# An antibody Fv against a helix-turn-helix regulator, one substitution at a time

The starting design was an antibody Fv modelled against a helix-turn-helix transcriptional regulator from Liquorilactobacillus, with its heavy-chain loops making most of the contact.

Target sequence: MNDIKDNEKFDIASARVKAKLTQEQMSKRLGMSKRTYIKYEKGENFLRIDKAWKLAEICNIPFDRIIFFKGYYTSSVVKEPVTE

Starting design: VH: QVQLVQSGAEVKKPGSSVKVSCKASGGDFSDSGIGWVRQAPGQGLEWVGSVLTFAGKANYARKFQGRVTITADKSSNIAYMELTSLRFEDTAVYYCARIVFIYSRIARQYFYSIMAVWGQGTTVTVSS VL: QSALTQPPSASGSPGQSVTISCTGTYNDPRYINLISWYQQHAGKVPKLMIFEVSKRPSGVPDRFSGSKSGNTASLTVSGLQAEDEADYYCSSGPKVLGPVVFGGGTKLTVL

This is the structural model for those sequences.
């Protein structure tokens, strides 16, 4: 049975730790190098939504309970809609 | 450049089913969703449901639950909406739309859904 | 759960500004921060005009602007032109799989 409480939130690192996975194990499951994966945990890059979704599945955490951005200051990285 | 092309108009009898296709071209859709929105004559826009192409997971508006199935074939870039047990009230134009997922700093999340590109629409007429 | 209420109509003369409101009751405050606006000319497909309250996609003229105050989002069309005559829908979908809510639409008439 899943022990996640209704309002519990995770960041990427805490979600991985809850799943008892090392950074190397998670990076392999996501199909990337450990070095690349660590950048996402540090908030240096944004995961594509397909990788973010897979991470939530791997961790057995509802997708809405994971925060994929650490929120350092006002720097905003917005993926603009495609209106070509 | 990105385009959505839908299957042609359909005339159906009450109680039958319709399956509308939506083919995406001109881009990579591995990180997107397809939403379905209908518009009855002289009426507003109504969300029917959506599918995440990368996960094959769908969700539907409550009023369509049990009558609608939305799927995506990632290898062909085609999404489908099937609506069963058709009623006269289902007469509408059915649009597919590409859902783009945008990070929102205000909401601090990755899941802001926007229907950025729309198909041309498929007219479904339910008549005896 | 959530509904978006728009006036059924709005009107203005060429060169004026018109504001269309979108008011809702929300269980989730993210709804008002994630409002989009769509323009639909008669017989045409909808077009995204505004997202995330106030952001314009590439190719949308800057005379289209969005704002919010409290539980009300607003679309303002300044320098009104004849081609702005259309139906306008607000919408919000704060989750990846929906639900997606549309307002009832506002018919904008250019006098």
């Amino acid at each position: 049975m899943n022990d996640i409480k209704d309002n519990e939130k995770f960041d990427i690192a805490s979600a991985r730790v809850k799943a008892k996975l090392t950074q190397e194990q998670m990076s392999k499951r996501l199909g990337m190098s450990k070095r690349t994966y660590i950048k996402y945990e540090k908030g240096e890059n944004f995961l594509r939504i397909d990788k973010a979704w897979k991470l939530a599945e791997i961790c057995n955490i509802p997708f809405d309970r994971i925060i994929f951005f650490k929120g350092y200051y006002t720097s905003s990285v917005v993926k603009e809609p495609v209106t070509e | 450049q990105v385009q959505l092309v839908q299957s042609g108009a359909e005339v159906k009898k009450p109680g039958s089913s319709v399956k509308v296709s939506c083919k995406a071209s001109g881009g990579d859709f591995s990180d997107s969703g397809i939403g379905w929105v209908r518009q009855a004559p002289g009426q507003g826009l109504e969300w029917v449901g959506s599918v995440l192409t990368f996960a094959g997971k769908a969700n539907y508006a409550r009023k369509f639950q049990g009558r609608v199935t939305i799927t995506a074939d990632k290898s062909s870039n085609i999404a489908y909406m099937e609506l069963t047990s058709l009623r006269f009230e289902d007469t509408a134009v059915y649009y597919c739309a590409r859902i783009v997922f945008i990070y929102s700093r205000i909401a601090r999340q990755y899941f802001y859904s926007i229907m950025a590109v729309w198909g041309q629409g498929t007219t479904v007429t339910v008549s005896s | 759960q959530s509904a978006l209420t728009q006036p059924p109509s709005a009107s203005g003369s060429p060169g004026q500004s018109v504001t269309i409101s979108c008011t809702g009751t929300y269980n989730d405050p993210r709804y008002i921060n994630l409002i989009s606006w769509y323009q639909q000319h008669a017989g045409k497909v909808p077009k995204l005009m505004i997202f995330e309250v106030s952001k314009r996609p590439s190719g949308v003229p800057d005379r289209f602007s969005g704002s919010k105050s409290g539980n009300t989002a607003s679309l303002t069309v300044s320098g009104l032109q004849a081609e702005d005559e259309a139906d306008y829908y607000c919408s919000s979908g704060p989750k990846v799989l929906g639900p997606v809510v549309f307002g009832g639409g506002t018919k904008l008439t250019v006098l």

Binder residues carry H: or L: for the heavy or light chain, numbered sequentially along each, and target residues have no prefix. In CDR-H2, H:L52, H:F54 and H:A55 gathered around W53. CDR-H3 covered a hydrophobic patch that included F46, I49, F63, F68 and F69, while the light chain touched W53, F63, P81 and T83.

All structures and outcomes here were predicted by computer rather than measured. Each variant was compared with the baseline, the best design up to that point.

## CDR-H3 and the target's loops

The H:Y110Q variant showed better predicted binding. Tyrosine had rested on F46 and L47, with a hydrogen bond to the L47 backbone. Glutamine instead lay against I67 and F68 and bonded to the backbone of I66, F68 and F69. An amide both donates and accepts hydrogen bonds, which probably suited this loop. Elsewhere, H:D31 gained a salt bridge to R48, and light-chain contacts with P81 and T83 were lost. The substitution was kept.

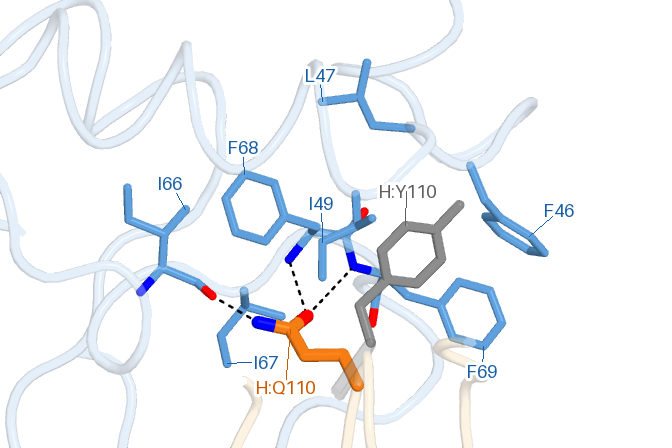
H:Y110Q near F46, L47 and I66 to F69, with the old side chain gray, the new one orange and target residues blue. In every panel, a dashed line is a polar contact in that particular model; a bond that most other predictions lack is treated as absent in the text.

In CDR-H3, H:Y103L strengthened predicted binding and joined the baseline. Tyrosine had touched F46 and F69 and, in the previous baseline, bonded to the L47 backbone. Leucine gave up that bond but added F68, suggesting that a compact hydrophobe fitted better among the phenylalanines. As the pose shifted, H:Q109 picked up contacts with I67, F68 and F69 while H:Q110 released some of its own.

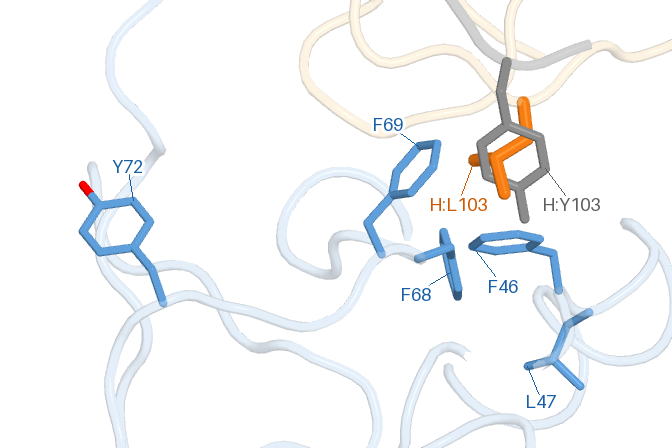
H:Y103L beside F46, L47, F68, F69 and Y72.

## CDR-H2, CDR-H1 and the stretch from R48 to W53

Once H:F54Y was made, the modelled interaction was severely undermined. Phenylalanine had spanned I49, D50 and W53, whereas tyrosine lost I49. The binder moved, breaking hydrogen bonds from H:Q109 to F68 and from H:Q110 to F63. There may have been no room for the added hydroxyl against this helix.

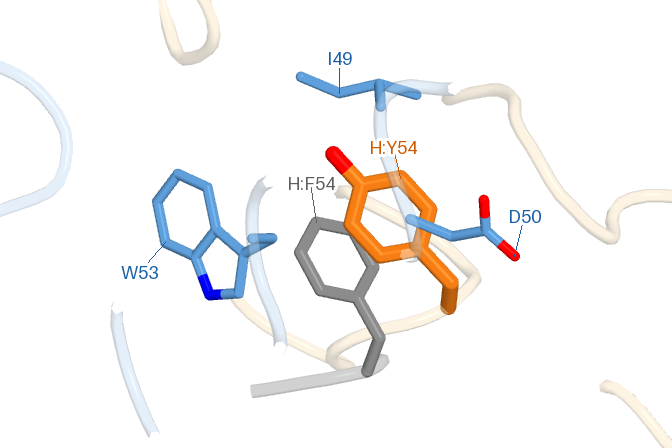
H:F54Y beside I49, D50 and W53.

Predicted affinity with H:F54L fell far below the baseline. The variant had no reliable pose, so its contacts could not be read. Together with the tyrosine result, this suggested that the surface of I49, D50 and W53 preferred a flat, unsubstituted ring. H:F54 stayed.

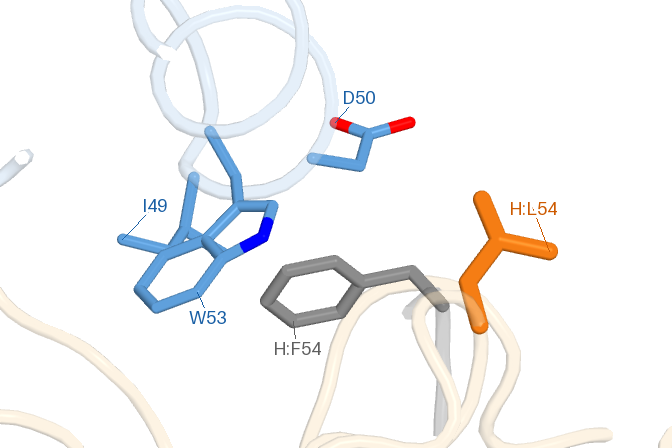
H:F54L laid onto the earlier design's pose, near I49, D50 and W53.

Predicted binding with H:D28G roughly held. Aspartate had formed a salt bridge with R48, while glycine made no lasting contact, and H:D31 stopped packing against R48 as the pose shifted. The H:D28 bridge seemed dispensable, as solvent-exposed ones often are. With no clear gain, the baseline kept aspartate.

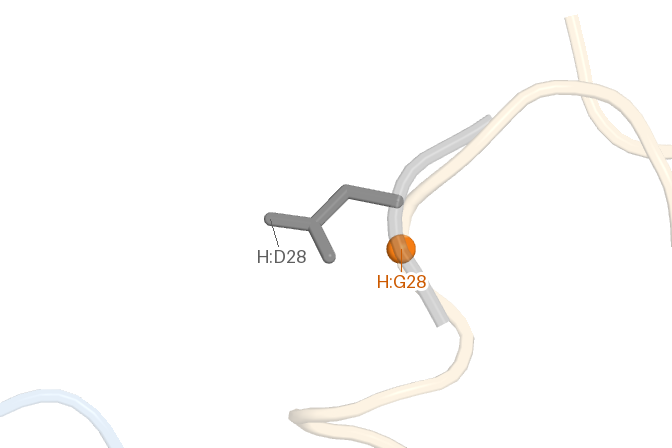
H:D28G with the old binder laid onto the new pose and no target residue close enough to draw.

## The CDR3 loops over the hydrophobic patch

The H:F101V variant showed much poorer predicted binding. Valine still touched I49, as phenylalanine had, but the binder shifted and both H:L103 and H:Q109 lost contacts with F68. A new salt bridge from L:K95 to D64 did not compensate. The larger ring may have propped CDR-H3 in position.

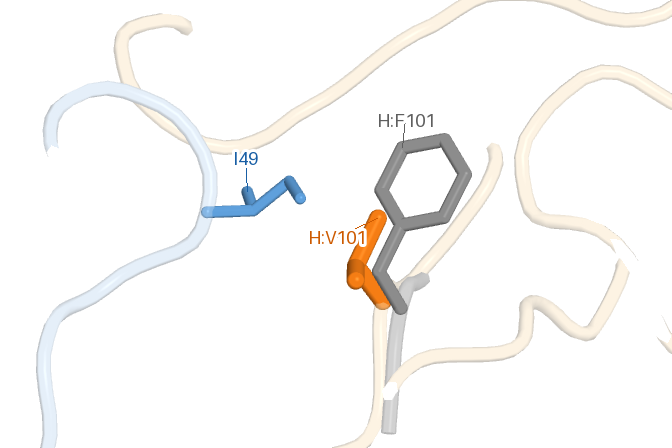
H:F101V beside I49, with the old binder laid onto the new pose.

Further along CDR-H3, H:F111I greatly weakened predicted binding. Phenylalanine had reached R48, I49, A52, F63 and F68, linking separate stretches of the target. Isoleucine touched only I49, and the Fv adopted a different pose. Hydrophobic character alone was apparently not enough.

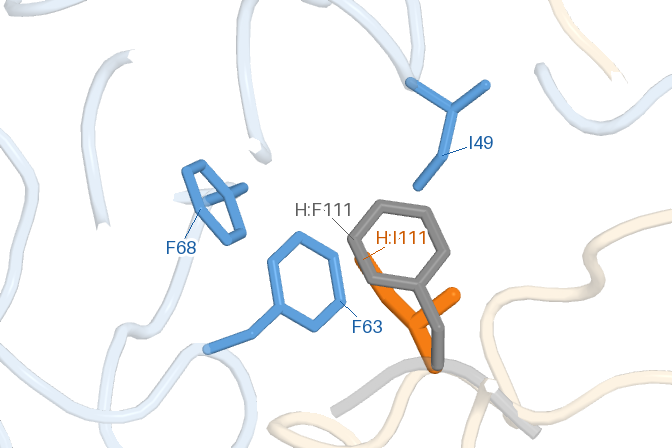
H:F111I near I49, F63 and F68, with the old binder laid onto the new pose.

With H:L103M in place, the modelled interaction weakened. Methionine met the same F46, F68 and F69 as leucine, so its own contacts did not explain the drop. The pose shifted and H:Q110 let go of F63. Leucine's branched, less flexible shape may have been the better fit.

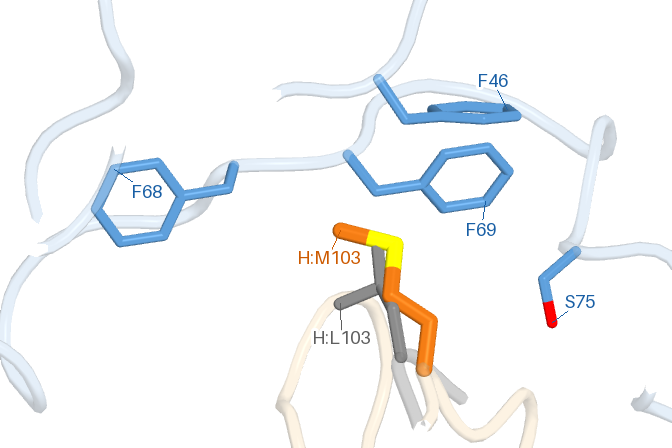
H:L103M among F46, F68 and F69, with the old binder laid onto the new pose.

Predicted affinity for H:F111V was sharply diminished. Of the phenylalanine's partners, valine kept only F63. In the shifted pose, H:L103 lost F46 and CDR-H1 lost contacts with R48, although the light chain gained some with W53 and V78. Valine was probably too short to span the site.

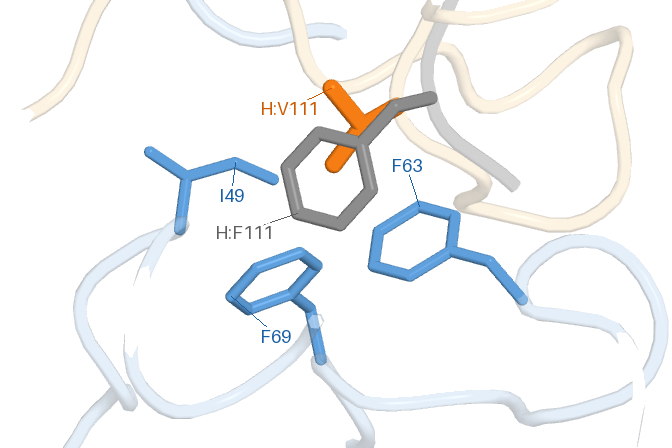
H:F111V near I49, F63 and F69, with the old binder laid onto the new pose.

Computed binding with H:S104D worsened. Serine had only grazed F69, and aspartate found no consistent partner. The pose moved, and H:Q110 again lost F63. An unpaired charge beside a hydrophobic patch could be costly, though these sparse contacts left the cause open.

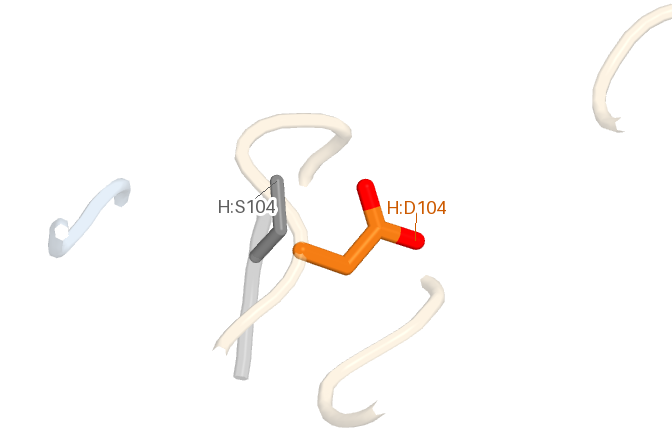
H:S104D with the old binder laid onto the new pose and no target residue near enough to draw.

The H:Q109L variant showed poorer predicted binding. Leucine kept glutamine's packing against I67 and F69 and its backbone hydrogen bond to F68. Around it, the pose shifted, H:R105 lost F69, and H:Q110 traded F63 for bonds to K9 and the D64 backbone. The extra hydrophobicity brought no new partner, and the cost may have come from rearranging the loop.

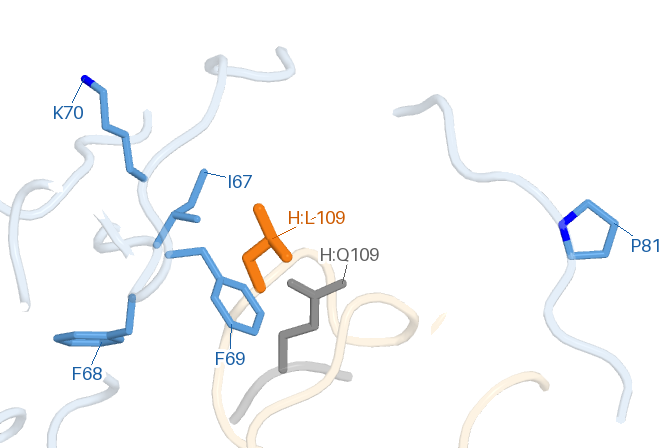
H:Q109L beside I67, F68, F69 and K70.

In CDR-L3, L:L97A weakened predicted binding. Both leucine and alanine merely brushed W53. However, L:V96 gained contact with W53, and H:Q110 lost its bonds to the F63 and I66 backbone. The leucine may have mattered indirectly, by supporting the neighbouring loops.

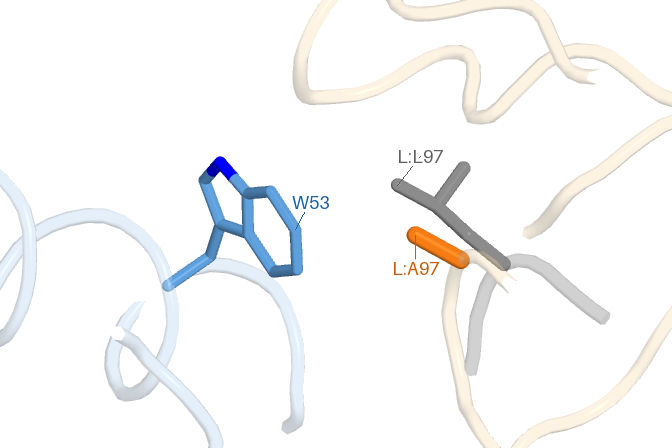
L:L97A beside W53.

Once H:F111L was made, the modelled interaction deteriorated badly. Leucine touched F63 and F69 in a different pose, giving up R48, I49, A52 and F68. Like isoleucine and valine, it seemed unable to replace the ring's broad surface. The baseline still carried only H:Y110Q and H:Y103L.

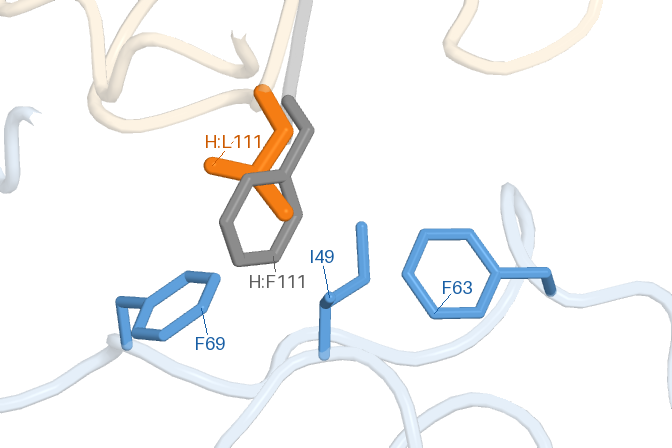
H:F111L near I49, F63 and F69, with the old binder laid onto the new pose.

Predicted affinity with H:Q109G improved over the baseline, and the substitution was kept. Glycine surrendered the packing against I67 and F69, but formed backbone-to-backbone hydrogen bonds with both F68 and F69, where glutamine and leucine had bonded only to F68. Having no side chain probably let the main chains pair more closely. H:Q110 gained a bond to the D64 backbone and left F63 and F68, so losing its F63 contact was not necessarily harmful.

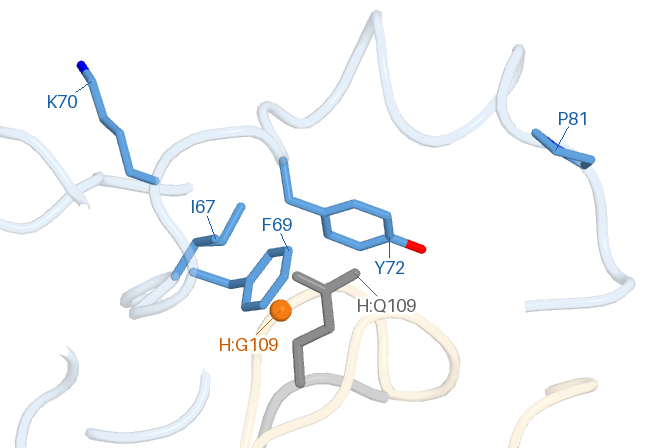
H:Q109G near I67, F69, K70 and Y72.

## Around I49 and W53

Predicted binding with L:V96L worsened against the new baseline. Leucine kept valine's contacts with I49 and F63 and added W53. The contacts alone did not account for the decline, though the longer side chain may have crowded the site.

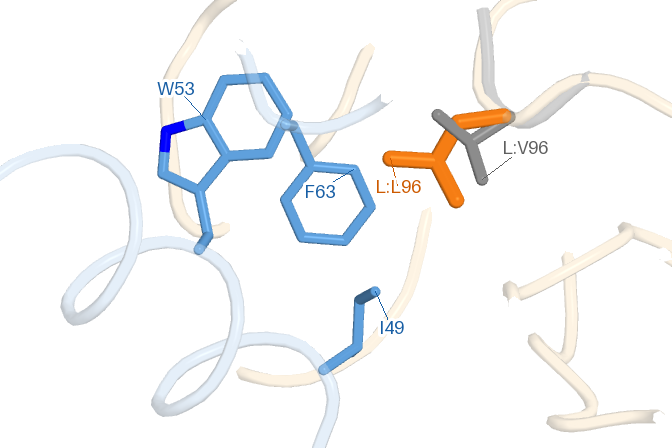
L:V96L among I49, W53 and F63, with the old binder laid onto the new pose.

The H:L52F variant showed poorer predicted binding. Leucine had rested on W53. Phenylalanine reached I49 as well, but H:A55 lost its contact with W53, suggesting that the extra bulk disturbed the fit around the tryptophan. H:L52 stayed.

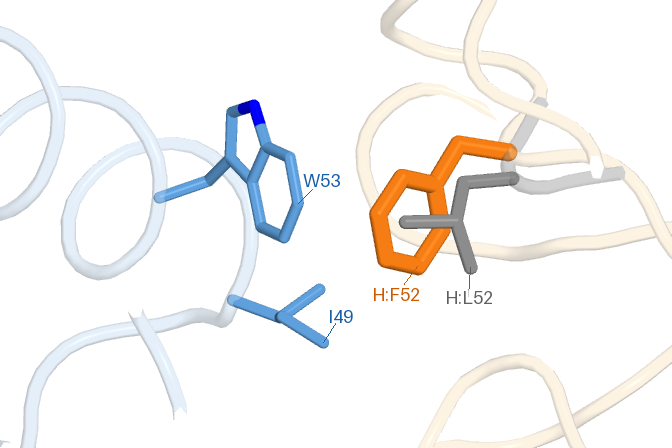
H:L52F beside I49 and W53.

## What this target wants from a binder

The best design combined H:Y110Q, H:Y103L and H:Q109G. Its predicted binding was far better than that of the starting design, and its interface was modelled with confidence.

Final design: VH: QVQLVQSGAEVKKPGSSVKVSCKASGGDFSDSGIGWVRQAPGQGLEWVGSVLTFAGKANYARKFQGRVTITADKSSNIAYMELTSLRFEDTAVYYCARIVFILSRIARGQFYSIMAVWGQGTTVTVSS VL: QSALTQPPSASGSPGQSVTISCTGTYNDPRYINLISWYQQHAGKVPKLMIFEVSKRPSGVPDRFSGSKSGNTASLTVSGLQAEDEADYYCSSGPKVLGPVVFGGGTKLTVL

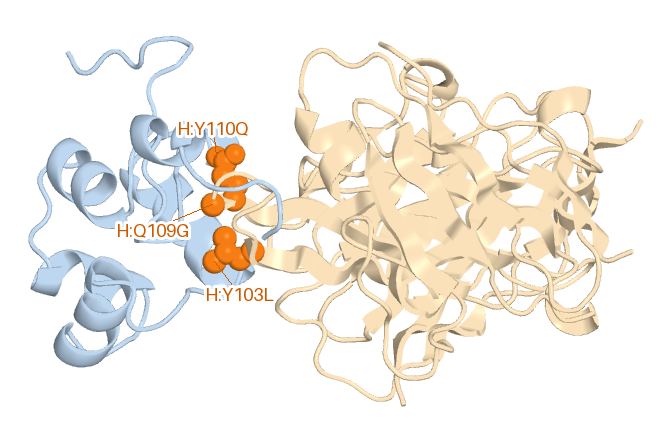
The whole final complex, with the target pale blue, the binder pale orange and the side chains that differ from the start as orange spheres.

The predictions favored a hydrophobic core built on three phenylalanines: H:F54 against I49, D50 and W53, H:F101 against I49, and H:F111 across I49, A52, F63 and F68. Every replacement tried at these positions was very costly, even the addition of a hydroxyl at H:F54. Among F46, F68 and F69, leucine at H:103 did better than tyrosine or methionine.

Along D64 to F69, the models favored hydrogen bonds to the target's backbone. Glycine at H:109 paired its main chain with F68 and F69, while glutamine at H:110 bonded to D64 and I66.

Around W53, they favored the existing sizes of H:L52, L:V96 and L:L97, penalizing extra bulk at the first two and trimming at the third. They also disfavored aspartate at H:104, and were largely indifferent to the salt bridge between H:D28 and R48. Touching more target residues did not by itself improve predicted binding, which seemed to depend more on side-chain shape and backbone pairing.